Nanobody substitutions against a bacterial dienelactone hydrolase

The target, a bacterial dienelactone hydrolase: MAKVPDSQVLADLDHVASWASRNGGDAHRLMITGFCWGGRITWLYAAHNPQLKAAVAWYGKLVGDTSLNSPKHPVDIATDLNAPVLGLYGGQDTSIPQESVETMRQALRAANAKAEIVVYPDAGHAFNADYRPGYHEASAKDGWQRMLEWFAQYGGKKANHSALRCLFGPTRPESV

The starting binder, a nanobody (VHH) of 112 residues: EVQLVESGGGLVQAGGSLRLSCVASGITIDGKTMAWYRQPPGNERDWVATIIRDNTYYADSVKGRFTVSRDNAKNTLYLQMNSLEPEDTATYYCWDNNNKIWGQGTLVTVSS

Folding the sequences together gives this model.
């Protein structure tokens, strides 16, 4: 339910990132992930925060009409991405149809954006939520492994003496 | 009530051109996500083209031959189809993404 403006959500995330930086977090390793509604926000945040290092978006809405609360959708901000984004989508997802995934791929290609979209042909919407009917164990496990590899690749594991810290999305807010 | 009414279908020779129209009522299409789909005889409905605000997107099979556009003053979505091939034979449908509304379709037959 999108009763909150996207701008407020993005500002709230900036606040969390700023607080974490002042409380021992490493701003040079800021990363985000999110699911469903949070997956859409993950794309938008990657265009919003120039300090972000990597993002993983799980089955987030890509295309839609604009409103006062949602003036842009992920397809509209492909040119603005500040960080590599991995998108994870189900091939059986009726909420996020395959043509919207292809539309997003075309927008990302046109923007020369550093992003990759993986489609799991047997998975539906919310395939990582083991409490929902859409759960698909094989796709969830593969998606989780790809997410960890993405964060390792772009989150910077170069300096062994740097105070680096990984930030995970909304499932672990205290880790920000 | 949102309604979409397609027109402009018909019989055309291979290599020919045709322009489809989709007149919308009950909504204003300006800035909306609108699309064209087609259903070949005996087959599933396939995506053809999408217009999102000022940007257009196409299935690989129609790129370079088809152009989606809209005329906001007439509240009408268009599909210009050039260099038609027999494989383009289908019933063509207009789609309103936000309201999840289909039109009734218009038949295009491309003869060799």
């Amino acid at each position: 339910m999108a009763k909150v403006p996207d701008s407020q959500v993005l500002a709230d995330l900036d606040h969390v990132a700023s607080w974490a930086s002042r409380n021992g977090g490493d701003a040079h390793r800021l990363m985000i992930t999110g699911f469903c509604w949070g997956g859409r926000i993950t794309w938008l945040y990657a265009a919003h925060n120039p300090q972000l290092k990597a993002a993983v978006a799980w089955y987030g809405k890509l295309v839609g009409d604009t409103s006062l609360n949602s003036p842009k959708h992920p397809v509209d901000i492909a040119t603005d991405l500040n960080a590599p984004v991995l998108g994870l989508y189900g091939g059986q997802d009726t909420s996020i149809p395959q043509e919207s995934v292809e539309t997003m791929r075309q927008a990302l290609r046109a923007a020369n954006a550093k992003a990759e979209i993986v489609v799991y042909p047997d998975a539906g919407h919310a395939f990582n939520a083991d409490y929902r009917p859409g759960y698909h164990e094989a796709s969830a496990k593969d998606g989780w492994q790809r997410m960890l590899e993405w964060f390792a690749q772009y989150g910077g594991k170069k300096a062994n003496h740097s105070a680096l810290r990984c930030l995970f999305g909304p499932t672990r807010p205290e880790s920000v | 009530e949102v309604q979409l009414v397609e027109s402009g279908g018909g019989l055309v020779q291979a290599g020919g051109s045709l322009r489809l129209s989709c007149v919308a009522s009950g909504i204003t299409i300006d800035g909306k996500t609108m699309a064209w789909y087609r259903q070949p005889p005996g087959n599933e409905r396939d995506w053809v083209a999408t217009i999102i605000r000022d940007n257009t997107y196409y299935a690989d099979s129609v790129k370079g031959r088809f152009t989606v556009s809209r005329d906001n003053a007439k509240n009408t979505l268009y599909l210009q189809m050039n260099s038609l091939e027999p494989e383009d034979t289908a019933t063509y449908y207009c789609w309103d993404n936000n309201n999840k509304i289909w039109g009734q379709g218009t038949l295009v037959t491309v003869s060799s």

The site on the target combines helix residues V75, D76, Q98, E99, S100, E102, T103, Q106, A107 and R109 with loop residues V63, G64, D65, T66, T94, S95 and P97. It is largely polar and acidic, with a few small nonpolar patches. Numbering is sequential along each chain rather than following an antibody scheme.

All structures and outcomes here are computed rather than measured, so real binding may differ. Each mutant is made from, and compared with, the best design so far, called the baseline. The first baseline is the starting binder, which cannot be placed reliably on the target.

1. How does the Y57→F substitution alter the interaction between the binder and the target? The interaction is predicted to be diminished. This CDR2 position keeps its aromatic ring but loses the hydroxyl that lets its side chain form hydrogen bonds. Neither version has a dependable placement, so contacts cannot explain the result. Y57 stays.

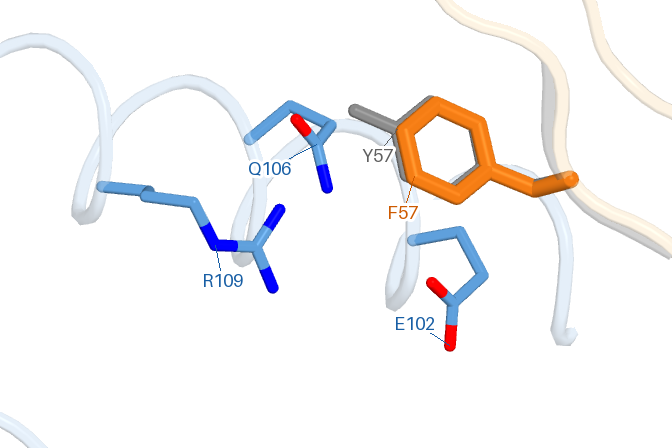
Y57→F near target E102, Q106 and R109, with the old binder laid onto the new pose, the old side chain in gray, the new one in orange and target residues in blue. Throughout, dashed lines are the polar contacts of just the one model drawn; the text counts only contacts that most of the models share.

2. What effect does K32→H have on complex formation with the target? Complex formation is predicted to be disfavoured. A flexible, positive side chain in CDR1 gives way to a shorter, mostly neutral ring. Losing that charge could matter against an acidic site, but this is only an inference, since both poses are uncertain. The baseline keeps K32.

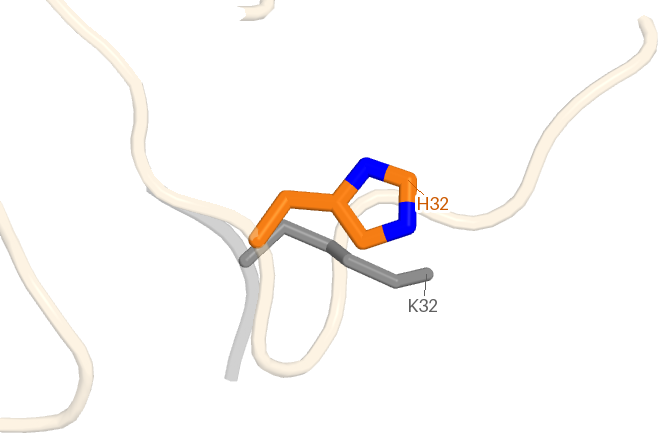
K32→H, with the old binder laid onto the new pose and no target residue near enough to draw.

3. If the binder carried Y58→L, would its binding to the target get stronger? No, it is expected to weaken instead. Leucine replaces a flat aromatic side chain in CDR2 with a smaller, branched one. The binder still finds no well-defined position, leaving no contacts to account for the decline. Y58 is retained.

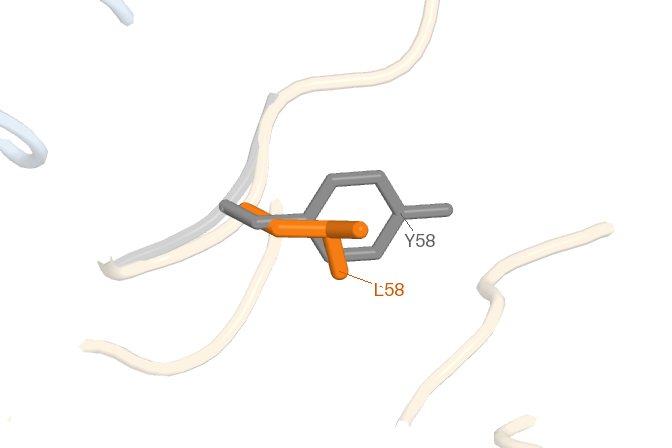
Y58→L, with the old binder superimposed on the new pose and no target residue within drawing distance.

4. How does Y58→F alter the interaction? It is predicted to leave the interaction about the same. The mutant can be placed on the target, with the backbone of binder F58 hydrogen bonding to target Q106, but this brings no clear overall gain. Since phenylalanine is tolerated and leucine is not, the ring probably matters more here than the hydroxyl. The starting binder remains the baseline.

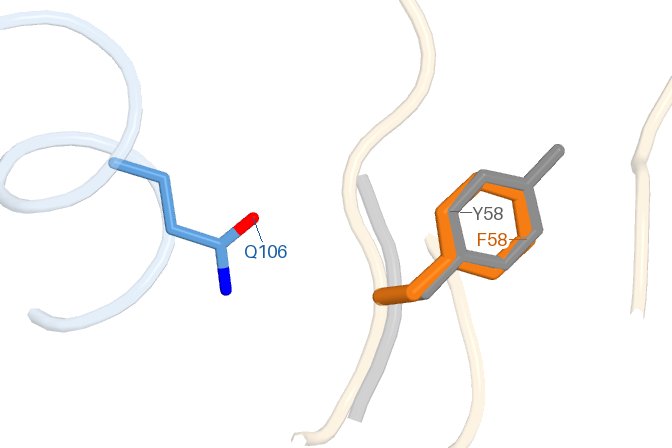
Y58→F beside target Q106.

5. What does I52→V do to complex formation? Complex formation is predicted to be favoured. Where the baseline has no settled pose, the mutant rests V52 of CDR2 against target V63. Valine keeps the branched, nonpolar character of isoleucine with one carbon fewer, which may let the loop fit more closely against this small hydrophobic patch. The mutant becomes the baseline.

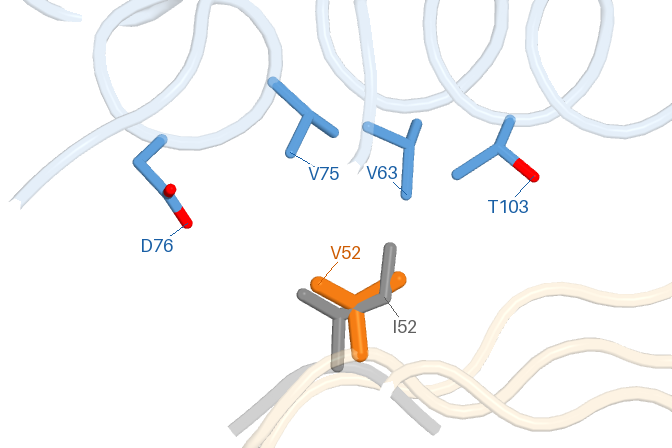
I52→V with target V63, V75, D76 and T103.

6. Would a binder carrying R53→I bind more strongly? No, its predicted binding is far weaker. In the baseline, R53 of CDR2 forms a salt bridge with target D76, donates a hydrogen bond to the backbone of target G64 and lies against target T66. An isoleucine side chain can supply neither polar interaction, and the mutant loses its reliable placement. This suggests that R53 is an anchor, and it is kept.

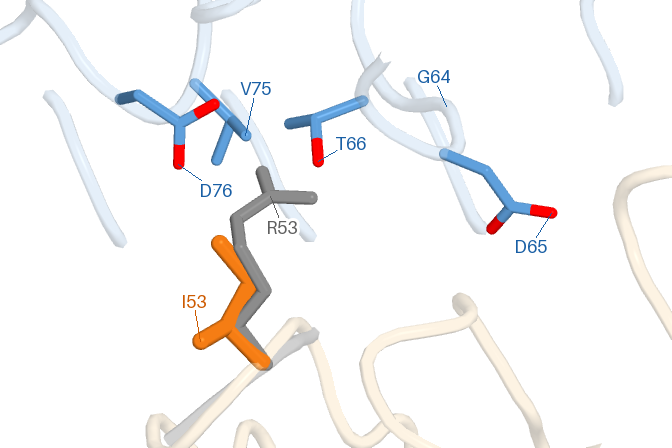
R53→I laid onto the earlier design's pose, with target G64, D65, T66, V75 and D76.

7. How does K100→R change the interaction with the target? The modelled interaction is essentially unaltered. Binder K100, in CDR3, only grazes target S95 and P97, whereas arginine hydrogen bonds to the backbone of target T94. Both side chains are long and positive, which may count for more than the added bond. The substitution is not carried forward.

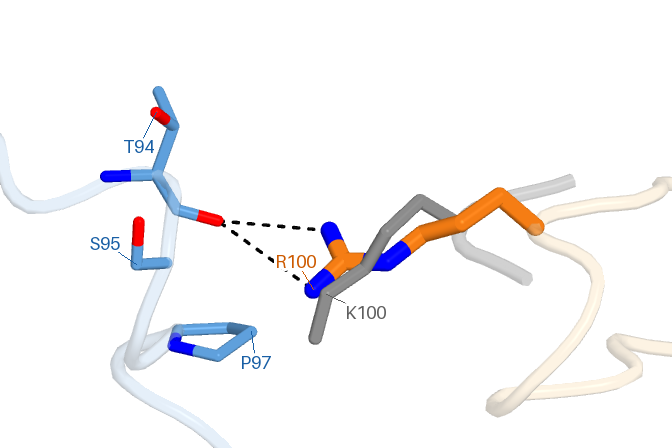
K100→R with target T94, S95 and P97.

8. What is the outcome of K100→N for complex formation? It is predicted to be disfavoured. With short, neutral asparagine in place of lysine, the binder's position becomes uncertain. The faint contacts of K100 with target S95 and P97 hardly explain this, though the tolerance of arginine points to a role for length or positive charge. K100 stays.

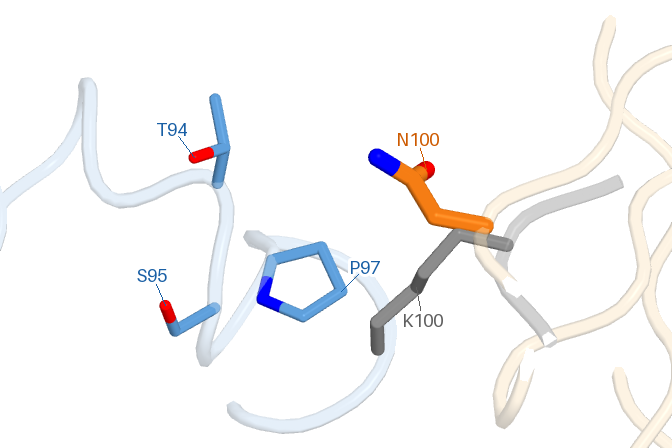
K100→N with target T94, S95 and P97.

9. If the binder carried N99→R, would its binding get stronger? Yes, it is predicted to get stronger. Binder N99, in CDR3, has no consistent contact with the target, while arginine just reaches target D65. Nearby, binder N97 gains a hydrogen bond to target E99. The benefit may come from attraction to the acidic surface, a small adjustment of the loop, or both. The new baseline carries I52→V/N99→R.

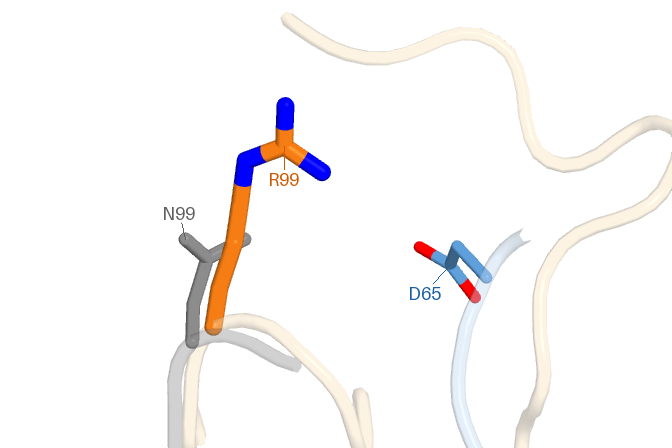
N99→R beside target D65.

10. How does K100→L alter the interaction? The predicted interaction is greatly diminished. In this baseline, binder K100 brushes target T94 and S95, and with leucine there is no longer a trustworthy pose. Such light contacts do not account for so large a drop. Taken with the arginine and asparagine mutants, it suggests that this position needs a long, positive side chain. The baseline is unchanged.

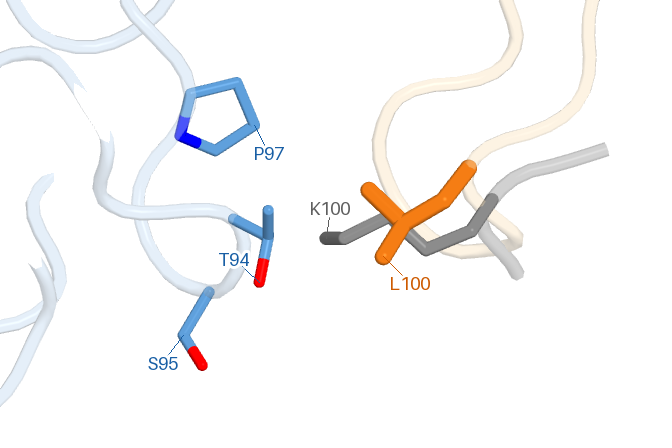
K100→L with target T94, S95 and P97.

11. What effect does N97→W have on complex formation? Complex formation is predicted to be disfavoured. This CDR3 position gives up its hydrogen bond to target E99 and instead presses a large ring against target V63, E99 and S100. Binder T33 also loses its contact with target V63, while gaining a hydrogen bond to target D65. The added packing apparently fails to repay the lost bond and the disturbance to CDR1. Tryptophan is not adopted.

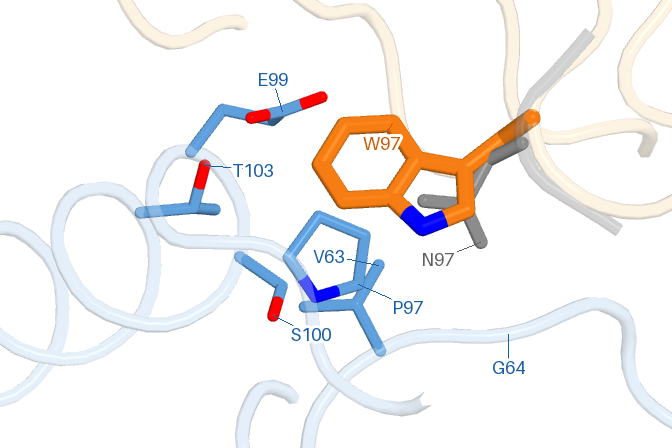
N97→W among target V63, G64, P97, E99, S100 and T103.

12. Would R53→G strengthen binding to the target? No, binding is expected to weaken sharply. Glycine removes the side chain that links the binder to target G64, T66 and D76, and the pose becomes unreliable. Because a bulky nonpolar residue and a minimal one both fare so poorly, the likely requirement is arginine's reach, charge and hydrogen bonding. R53 is again retained.

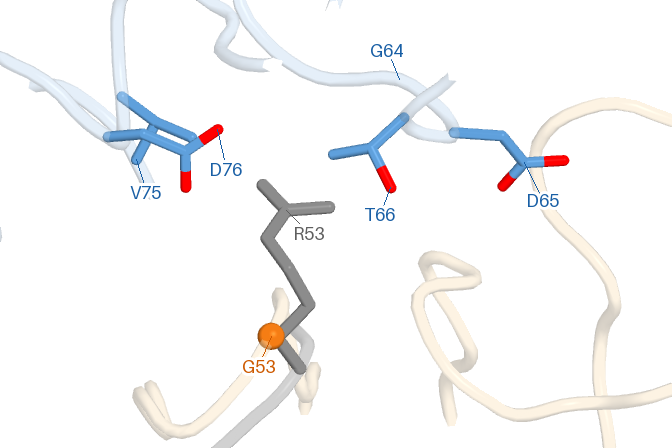
R53→G with target G64, D65, T66, V75 and D76.

13. How does R99→H affect the interaction between binder and target? The computed interaction is greatly diminished. Binder R99 makes only glancing contact with target D65, and histidine makes no lasting contact at all. That difference is small for such an effect. Histidine, like the original asparagine, is shorter and largely uncharged, so longer-range attraction is a plausible reason why arginine outperforms both. R99 stays.

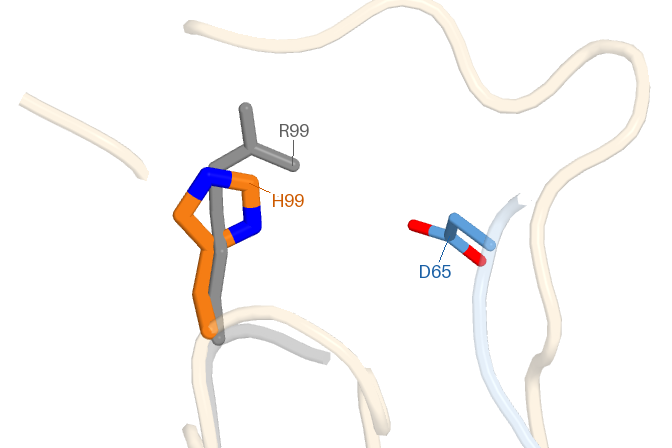
R99→H beside target D65.

14. What does N97→H do to complex formation? It is predicted to be strongly favoured. Histidine preserves the hydrogen bond to target E99, adds others to target S100 and the backbone of target V63, and nestles against target P97 and E99. Its compact polar ring seems to combine packing with hydrogen bonding in a way that neither asparagine nor tryptophan achieves here. Elsewhere, binder K32 turns its contact with target D65 into a salt bridge, binder A35 meets target E99 and binder W47 meets target T103, although the backbone of binder T33 loses its hydrogen bond to D65. The substitution joins the baseline.

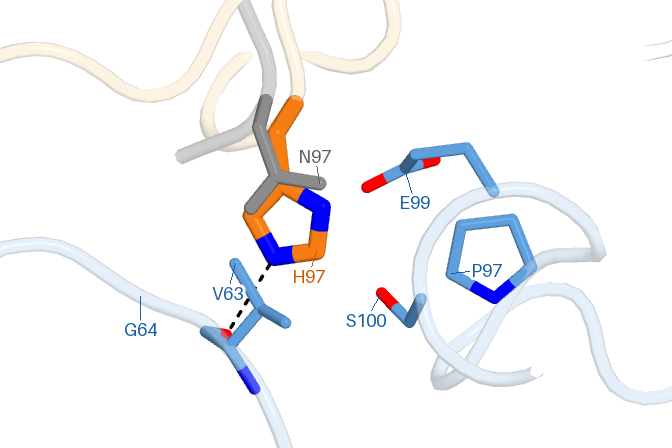
N97→H among target V63, G64, P97, E99 and S100.

15. If the binder carried T50→F, would its binding get stronger? No, it is predicted to weaken instead. T50 in CDR2 both touches and hydrogen bonds to target T103, whereas phenylalanine leans on target E99. Binder T33 gains hydrogen bonds to target G64 and D65 but leaves target V63. Also lost are the salt bridge from binder K32 to target D65 and the contact of binder A35 with target E99. The large ring probably unsettles a region suited to a small polar residue, and T50 is kept.

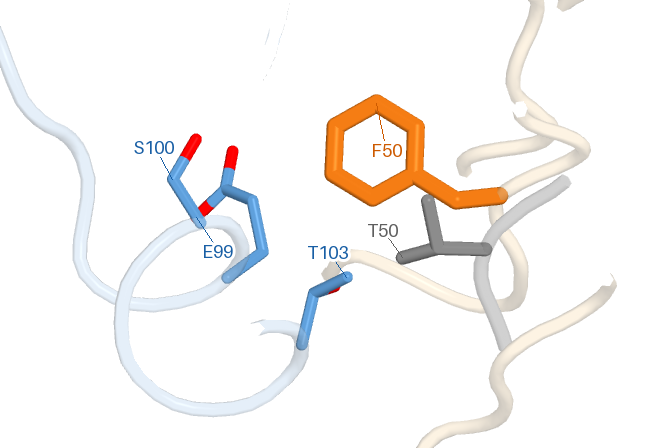
T50→F with target E99, S100 and T103.

The best design overall carries I52→V/N97→H/N99→R. It is predicted to bind far better than the starting binder, and its interface is modelled with confidence.

Its sequence is: EVQLVESGGGLVQAGGSLRLSCVASGITIDGKTMAWYRQPPGNERDWVATIVRDNTYYADSVKGRFTVSRDNAKNTLYLQMNSLEPEDTATYYCWDHNRKIWGQGTLVTVSS

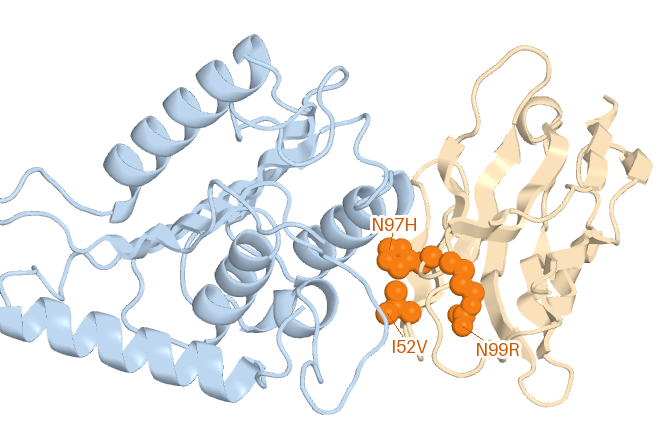
The whole final complex, with the target in pale blue, the binder in pale orange and side chains that differ from the start as orange spheres.

Against this target, the predictions favour a binder that meets the acidic surface with positive charge and well-placed hydrogen bonds. Binder R53 and H97 are central: position 53 calls for arginine reaching target D76 and G64, and position 97 for a compact polar ring among target V63, P97, E99 and S100. Lysine is preferred to histidine at binder position 32, opposite target D65. Long, positive side chains are also favoured at binder positions 99 and 100, despite their sparse contacts. In CDR2, the preferences are small polar threonine at 50, valine at 52, tyrosine at 57 and an aromatic ring at 58.

Other binder residues support the modelled interface, though no mutant tests them. Y37 and W95 engage target E99, W47 lies along the target helix from Q98 to Q106, D60 pairs with target R109, and N98 hydrogen bonds to target D65. The predictions argue against removing the binder's positive charge at 32, 53, 99 or 100, and against trading the hydrogen bonds at 50 or 97 for bulky hydrophobic rings.